User: What surface does this minibinder cover on its target, an archaeal DUF424 domain-containing protein?
The target is: MIAVRIHAGKEDMLLAACDEDLVGKEFREGRMRLKVSREFYMGELVSEETLVERLKSVSVINLVGERAVAVAVEQGLVDPECVLIIDGIKHAQAVKL
The starting binder is: MKKKKKVKKTSTLLIKKKKGIVQIKPLDNPNPNIILAISKDGKLVFYVFNEENGKPLSKIKDAEIDLKDIKEGKIYKVKITYEVEVN

Folding the sequences together gives this model.
Amino acid sequence: MIAVRIHAGKEDMLLAACDEDLVGKEFREGRMRLKVSREFYMGELVSEETLVERLKSVSVINLVGERAVAVAVEQGLVDPECVLIIDGIKHAQAVKL
Amino acid sequence: MKKKKKVKKTSTLLIKKKKGIVQIKPLDNPNPNIILAISKDGKLVFYVFNEENGKPLSKIKDAEIDLKDIKEGKIYKVKITYEVEVN
């Protein structure tokens, strides 16, 4: 399952998603800190198939974890070369125009 | 709790547009707490989250990019300077 939260702004729709087991965890590598905050990433738990559908309706994406990032790579939304790795954890952001 | 410190940090990002999608690649001093958004004026803008609690703090004022200026197949380097509070 994937944790998903949609942040509806006036000008954009941002989808924050992460692998379920990462919710609330913190990762550190050197000076980098990533907190996978429940407030930002957790609104509902969805299948990868449902994540594909959610990705169609948003303009900005922010993803953490192997499964969440892989879905977006498979959909052509994230370039694998642009994925950040922190303590073995993948993070990616992109903007759909 | 007795004294707040503000630390100035600088991160560098590559931005490239591929098949109509803007990709962000962290470079120097990558910071996963910098999030992307689109302004009402059609600009790519950046916000910083609080590194300690993960809550959004503020828009980064000096790092706005007009989406119309991002050309397909071209690579742009963006230098982002921001402040964070630490104990």

Expert: It covers the target's C-terminal strand, Gln93 to Lys96, and the final Leu97. It also reaches the stretch from Leu77 to Ile86, the strand around Arg33 and the helical Phe40. All structures and binding effects here are a model's predictions, presumably reasonable but not measured.

User: What does the binder mutation S39A do?

Expert: Predicted binding is improved. Ser39, in the binder's third strand, only grazes the target's Glu11, whereas alanine packs against its Leu97, a plausible partner for a methyl group. The pose also shifts, and binder Ile24 gains a backbone hydrogen bond with the target's Gln93, so the benefit may be partly indirect. This mutant becomes the baseline.

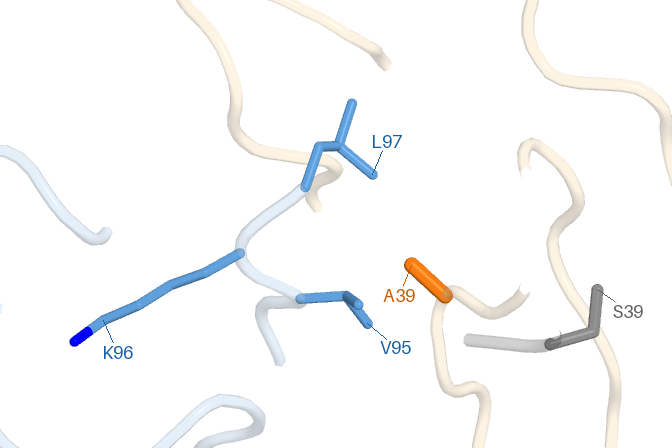
S39A near the target's Val95, Lys96 and Leu97, with the old binder laid onto the new pose (old side chain gray, new orange, target residues blue). These views use one predicted model apiece and draw its polar contacts as dashes; the text counts only contacts that most of the models share.

User: What about K25I/N29S/L36A?

Expert: It is superior by the score. In the binder's loop, Asn29 hardly reaches the target's Arg33, while serine packs against it and hydrogen-bonds to the backbone of Arg31 and Arg33. In the binder's strands, Ile25 keeps the target's Cys82 but loses Leu84, and Ala36 gives up packing on its Leu14 and Phe40. The new bonds may help, but no single mutation can be credited. All three join the baseline.

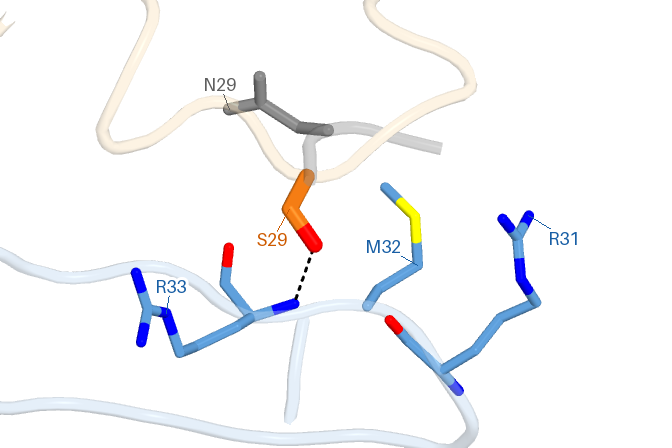
N29S beside the target's Arg31, Met32 and Arg33.

User: And I24N/D28S/L67V?

Expert: Predicted binding is greatly reduced. Binder Ile24, in the second strand, pairs its backbone with the target's Gln93 and packs on Val95. Asparagine still hydrogen-bonds to Gln93 but loses both those contacts. Binder Ser28 gives up the salt bridge to the target's Arg31, while Val67 still meets its Leu97. Weaker strand pairing and the missing charge are both plausible causes.

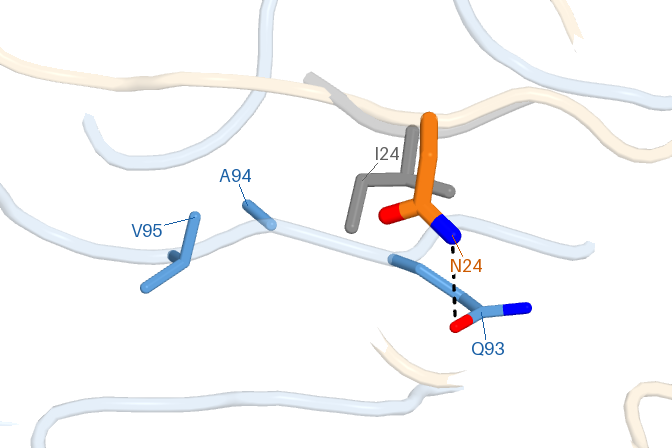
I24N beside the target's Gln93, Ala94 and Val95.

User: How does I21W/I24F/L44I fare?

Expert: It is far inferior by the score. Binder Ile21 rests on the target's Leu77, and tryptophan spreads onto Ser59, Ile61 and Ala94 through Lys96 as well. Binder Phe24 keeps its predecessor's contacts, and Ile44 loses a marginal touch. The added bulk may strain the fit despite making more contact.

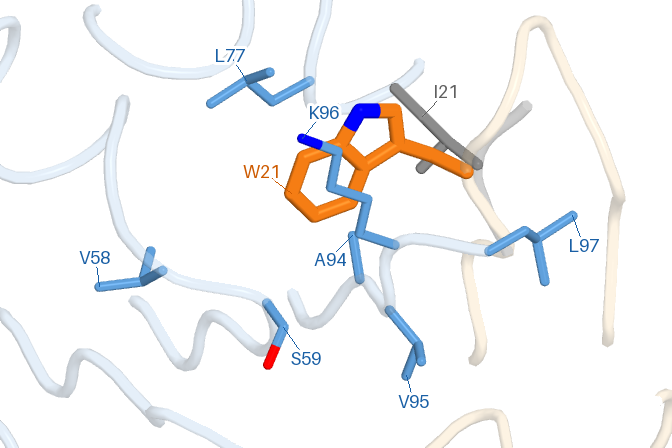
I21W among the target's Ser59, Leu77 and Ala94 through Leu97.

User: What happens with L27Y/I34M/E51M?

Expert: Predicted binding is essentially unchanged, so the baseline stays. Binder Met34 loses the target's Phe40, while Met51, replacing a glutamate bonded to the target's Ser37, bonds there through its backbone and packs on Phe40 and Tyr41. These changes may offset each other. Binder residue 27 stays peripheral.

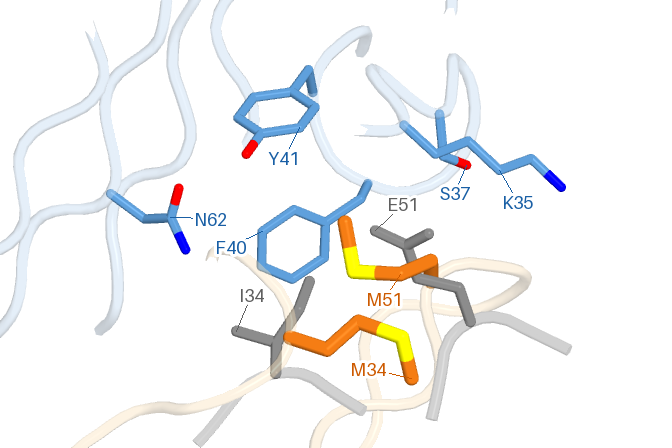
E51M and I34M near the target's Ser37, Phe40 and Tyr41.

User: And I21V/S29I/L57I?

Expert: This mutant is inferior by the score. Binder Val21 still packs on the target's Leu77, but Ile29, lacking a hydroxyl, loses the bonds to the backbone of its Arg31 and Arg33. Binder Ile57 also leaves the target's Leu14. Either loss could contribute.

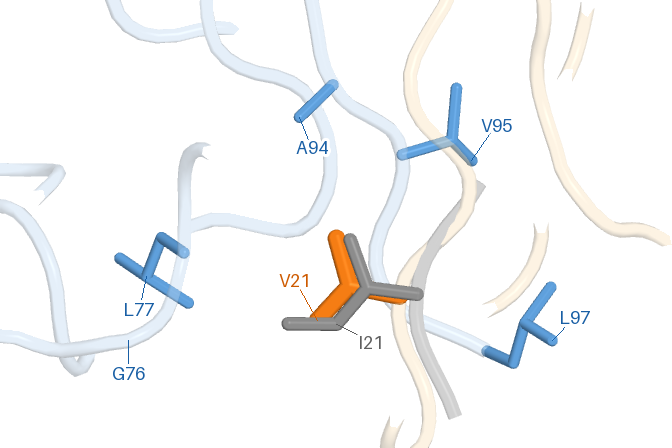
I21V near the target's Leu77, Ala94 and Val95.

User: What does F49I do alone?

Expert: The score is about level, and the baseline stands. In the binder's fourth strand, phenylalanine packs on the target's His7 and Phe40, while isoleucine keeps only Phe40. An aromatic ring seems dispensable here.

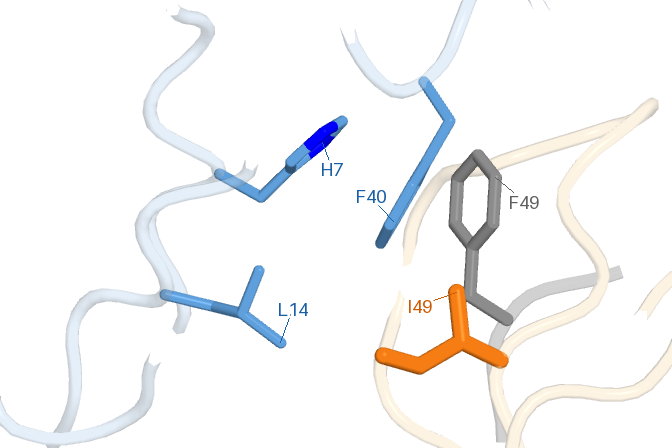
F49I near the target's His7, Leu14 and Phe40.

User: What about I24H/P26Q/E51H?

Expert: Predicted binding is reduced. Binder His24 keeps the backbone pairing but loses the target's Val95, and Gln26 abandons proline's packing on its Leu84. Both add hydrogen bonds to the target's Gln93, while binder His51 preserves the bond to Ser37. Polar contacts may be a poor substitute for nonpolar packing along this strand.

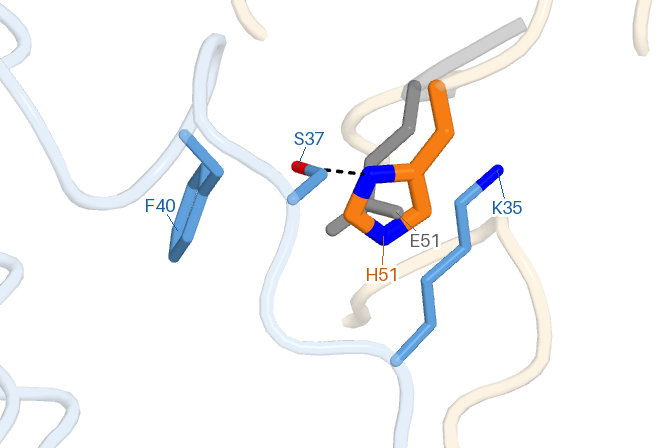
E51H near the target's Lys35, Ser37 and Phe40.

User: And P56L?

Expert: It is inferior by the score. Neither residue at this binder loop position steadily touches the target, so direct contacts don't explain it. Proline's rigidity may position the neighboring Leu57, which now loses the target's Leu14.

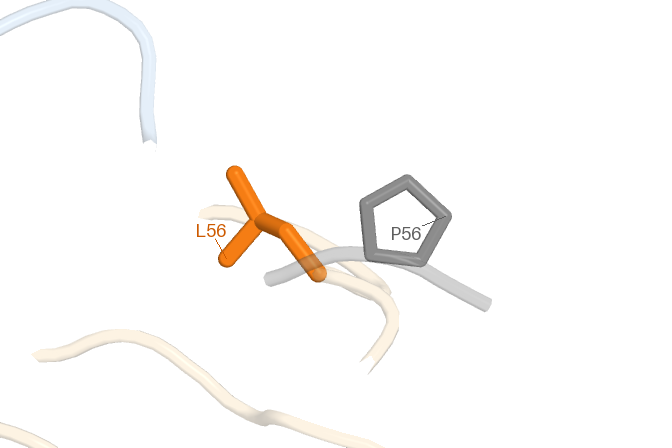
P56L, with no target residue close enough to be drawn.

User: How about L27I?

Expert: Predicted binding is about the same, and the mutation is not kept. Leucine in this binder loop brushes the target's Arg31 and Met32, and isoleucine brushes Met32 and Leu84. Binder Ser29 loses its hydrogen bonds while Asp28 and Pro30 gain backbone bonds, suggesting the loop has more than one workable grip.

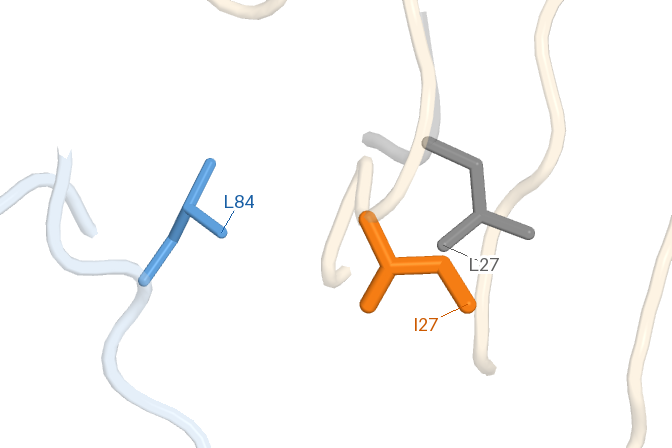
L27I near the target's Leu84.

User: What comes of G20I/V22W/L27K?

Expert: Predicted binding is sharply reduced. Binder Gly20 makes a backbone hydrogen bond with the target's Leu97, which isoleucine loses, perhaps because the loop needs glycine's flexibility. Binder Trp22 retains valine's pairing with the target's Val95 and packing on Leu97, though it may crowd them. Binder Lys27 makes no lasting contact.

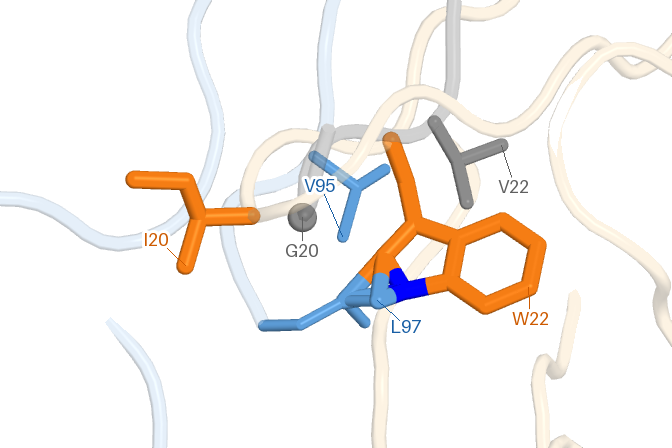
V22W and G20I beside the target's Val95 and Leu97.

User: And I25W/D28W/N31S?

Expert: By the score, it is much inferior. Binder Trp25 meets only the target's Cys82, as isoleucine does. Binder Trp28 forfeits the salt bridge to the target's Arg31, and Ser31 loses asparagine's bond to its Lys35 backbone. Removing two polar anchors together probably loosens the loop.

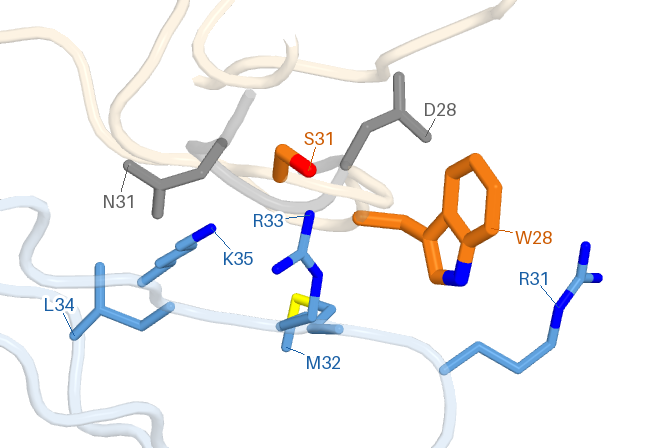
N31S and D28W along the target's Arg31 through Lys35.

User: What about I25Y/P26Y/D28Q?

Expert: Predicted binding is heavily reduced. Binder Tyr25 stays on the target's Cys82, Tyr26 trades Leu84 packing for a hydrogen bond to Gln93, and neutral Gln28 loses Arg31. Binder Ile24 also loses its packing, so the rings may disturb the strand, though the missing salt bridge could matter as much.

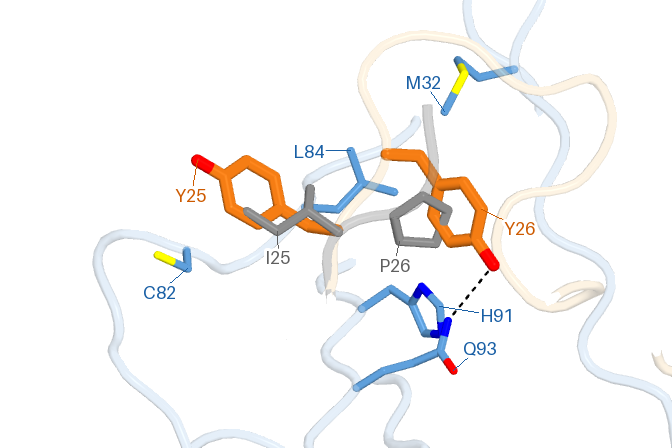
P26Y and I25Y near the target's Cys82, Leu84, His91 and Gln93.

User: How does V22L/L27F/S29K do?

Expert: It is inferior by a wide margin in the score. Binder Leu22 keeps valine's contacts, and Phe27 only skims the target's Met32. Binder Lys29 loses serine's hydrogen bonds and brings a positive charge near the target's Arg31, where repulsion may add to the cost. Binder Asn31 also lets go of the target's Lys35.

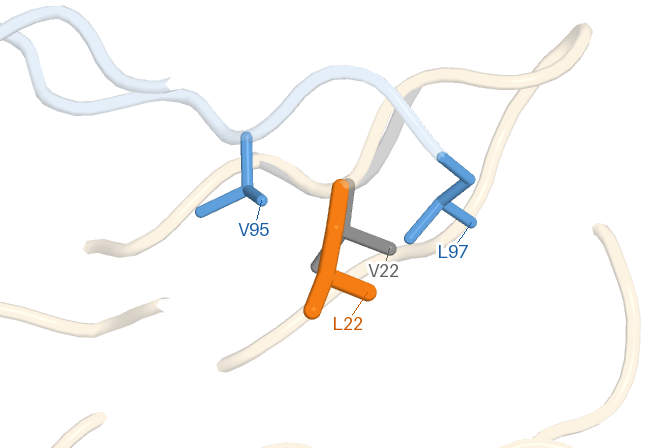
V22L beside the target's Val95 and Leu97.

User: And Q23M/A37L/E51D?

Expert: Predicted binding is reduced. Binder Gln23 hydrogen-bonds to the backbone of the target's Leu77 and Asp79, and methionine keeps the packing but cannot make those bonds. The shorter binder Asp51 loses the target's Ser37, while Leu37, like alanine, scarcely reaches the target. The lost polar contacts are a likely explanation.

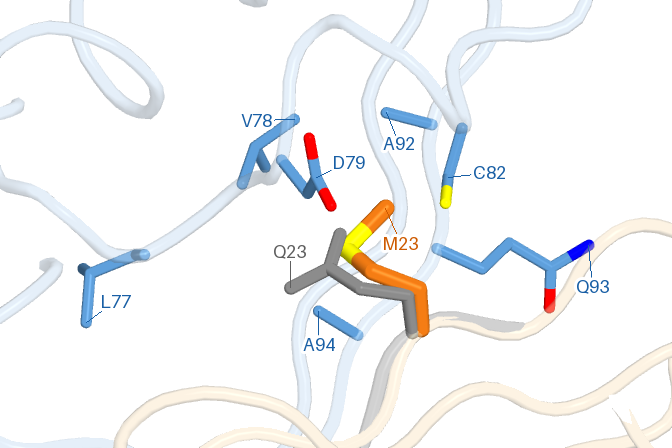
Q23M near the target's Leu77, Val78, Asp79 and Cys82.

User: What does I21V/I24H/A37F do?

Expert: It is inferior by the score. Binder Val21 keeps the target's Leu77, and Phe37 gains packing on its Glu11, Asp12, Leu14 and Val60. Binder His24, however, loses Val95 packing and the backbone pairing with Gln93, which may outweigh that gain.

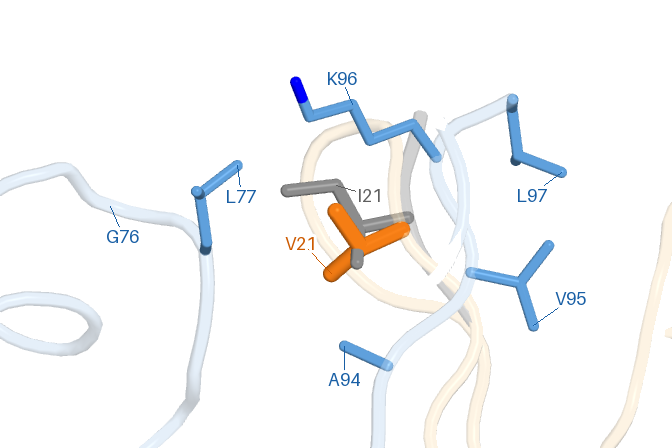
I21V near the target's Leu77, Val95 and Leu97.

User: Which design is best overall, and what does this target want?

Expert: The best is S39A/K25I/N29S/L36A, far superior to the start by the score, with a confidently predicted interface.
Its sequence is: MKKKKKVKKTSTLLIKKKKGIVQIIPLDSPNPNIIAAIAKDGKLVFYVFNEENGKPLSKIKDAEIDLKDIKEGKIYKVKITYEVEVN

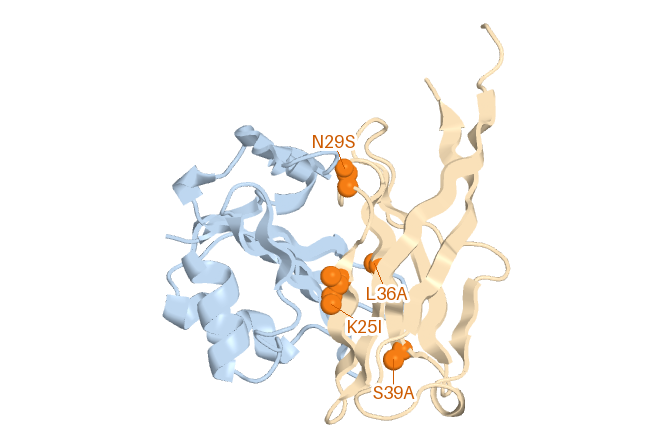
The final complex, with the target pale blue, the binder pale orange and side chains that differ from the start as orange spheres.

The predictions favor a binder that pairs Gly20, Val22 and Ile24 with the backbone of the target's Leu97, Val95 and Gln93. Modest nonpolar side chains suit this region: binder Ile21 on the target's Leu77, Ile25 on Cys82, Pro26 on Leu84, and Ala39 on Leu97.

Polar groups are favored where they have specific partners: binder Gln23 at the target's Leu77 and Asp79 backbone, an acidic Asp28 at Arg31, and Ser29 and Asn31 along the backbone from Arg31 to Lys35. Binder positions 27 and 49 tolerate isoleucine, while Pro56 is worth keeping despite lying off the interface.

The predictions disfavor large aromatics across binder positions 21 to 26, polar replacements for Ile24, and loss of the charge at 28. Those warnings come from combined mutations, so each position's share remains uncertain.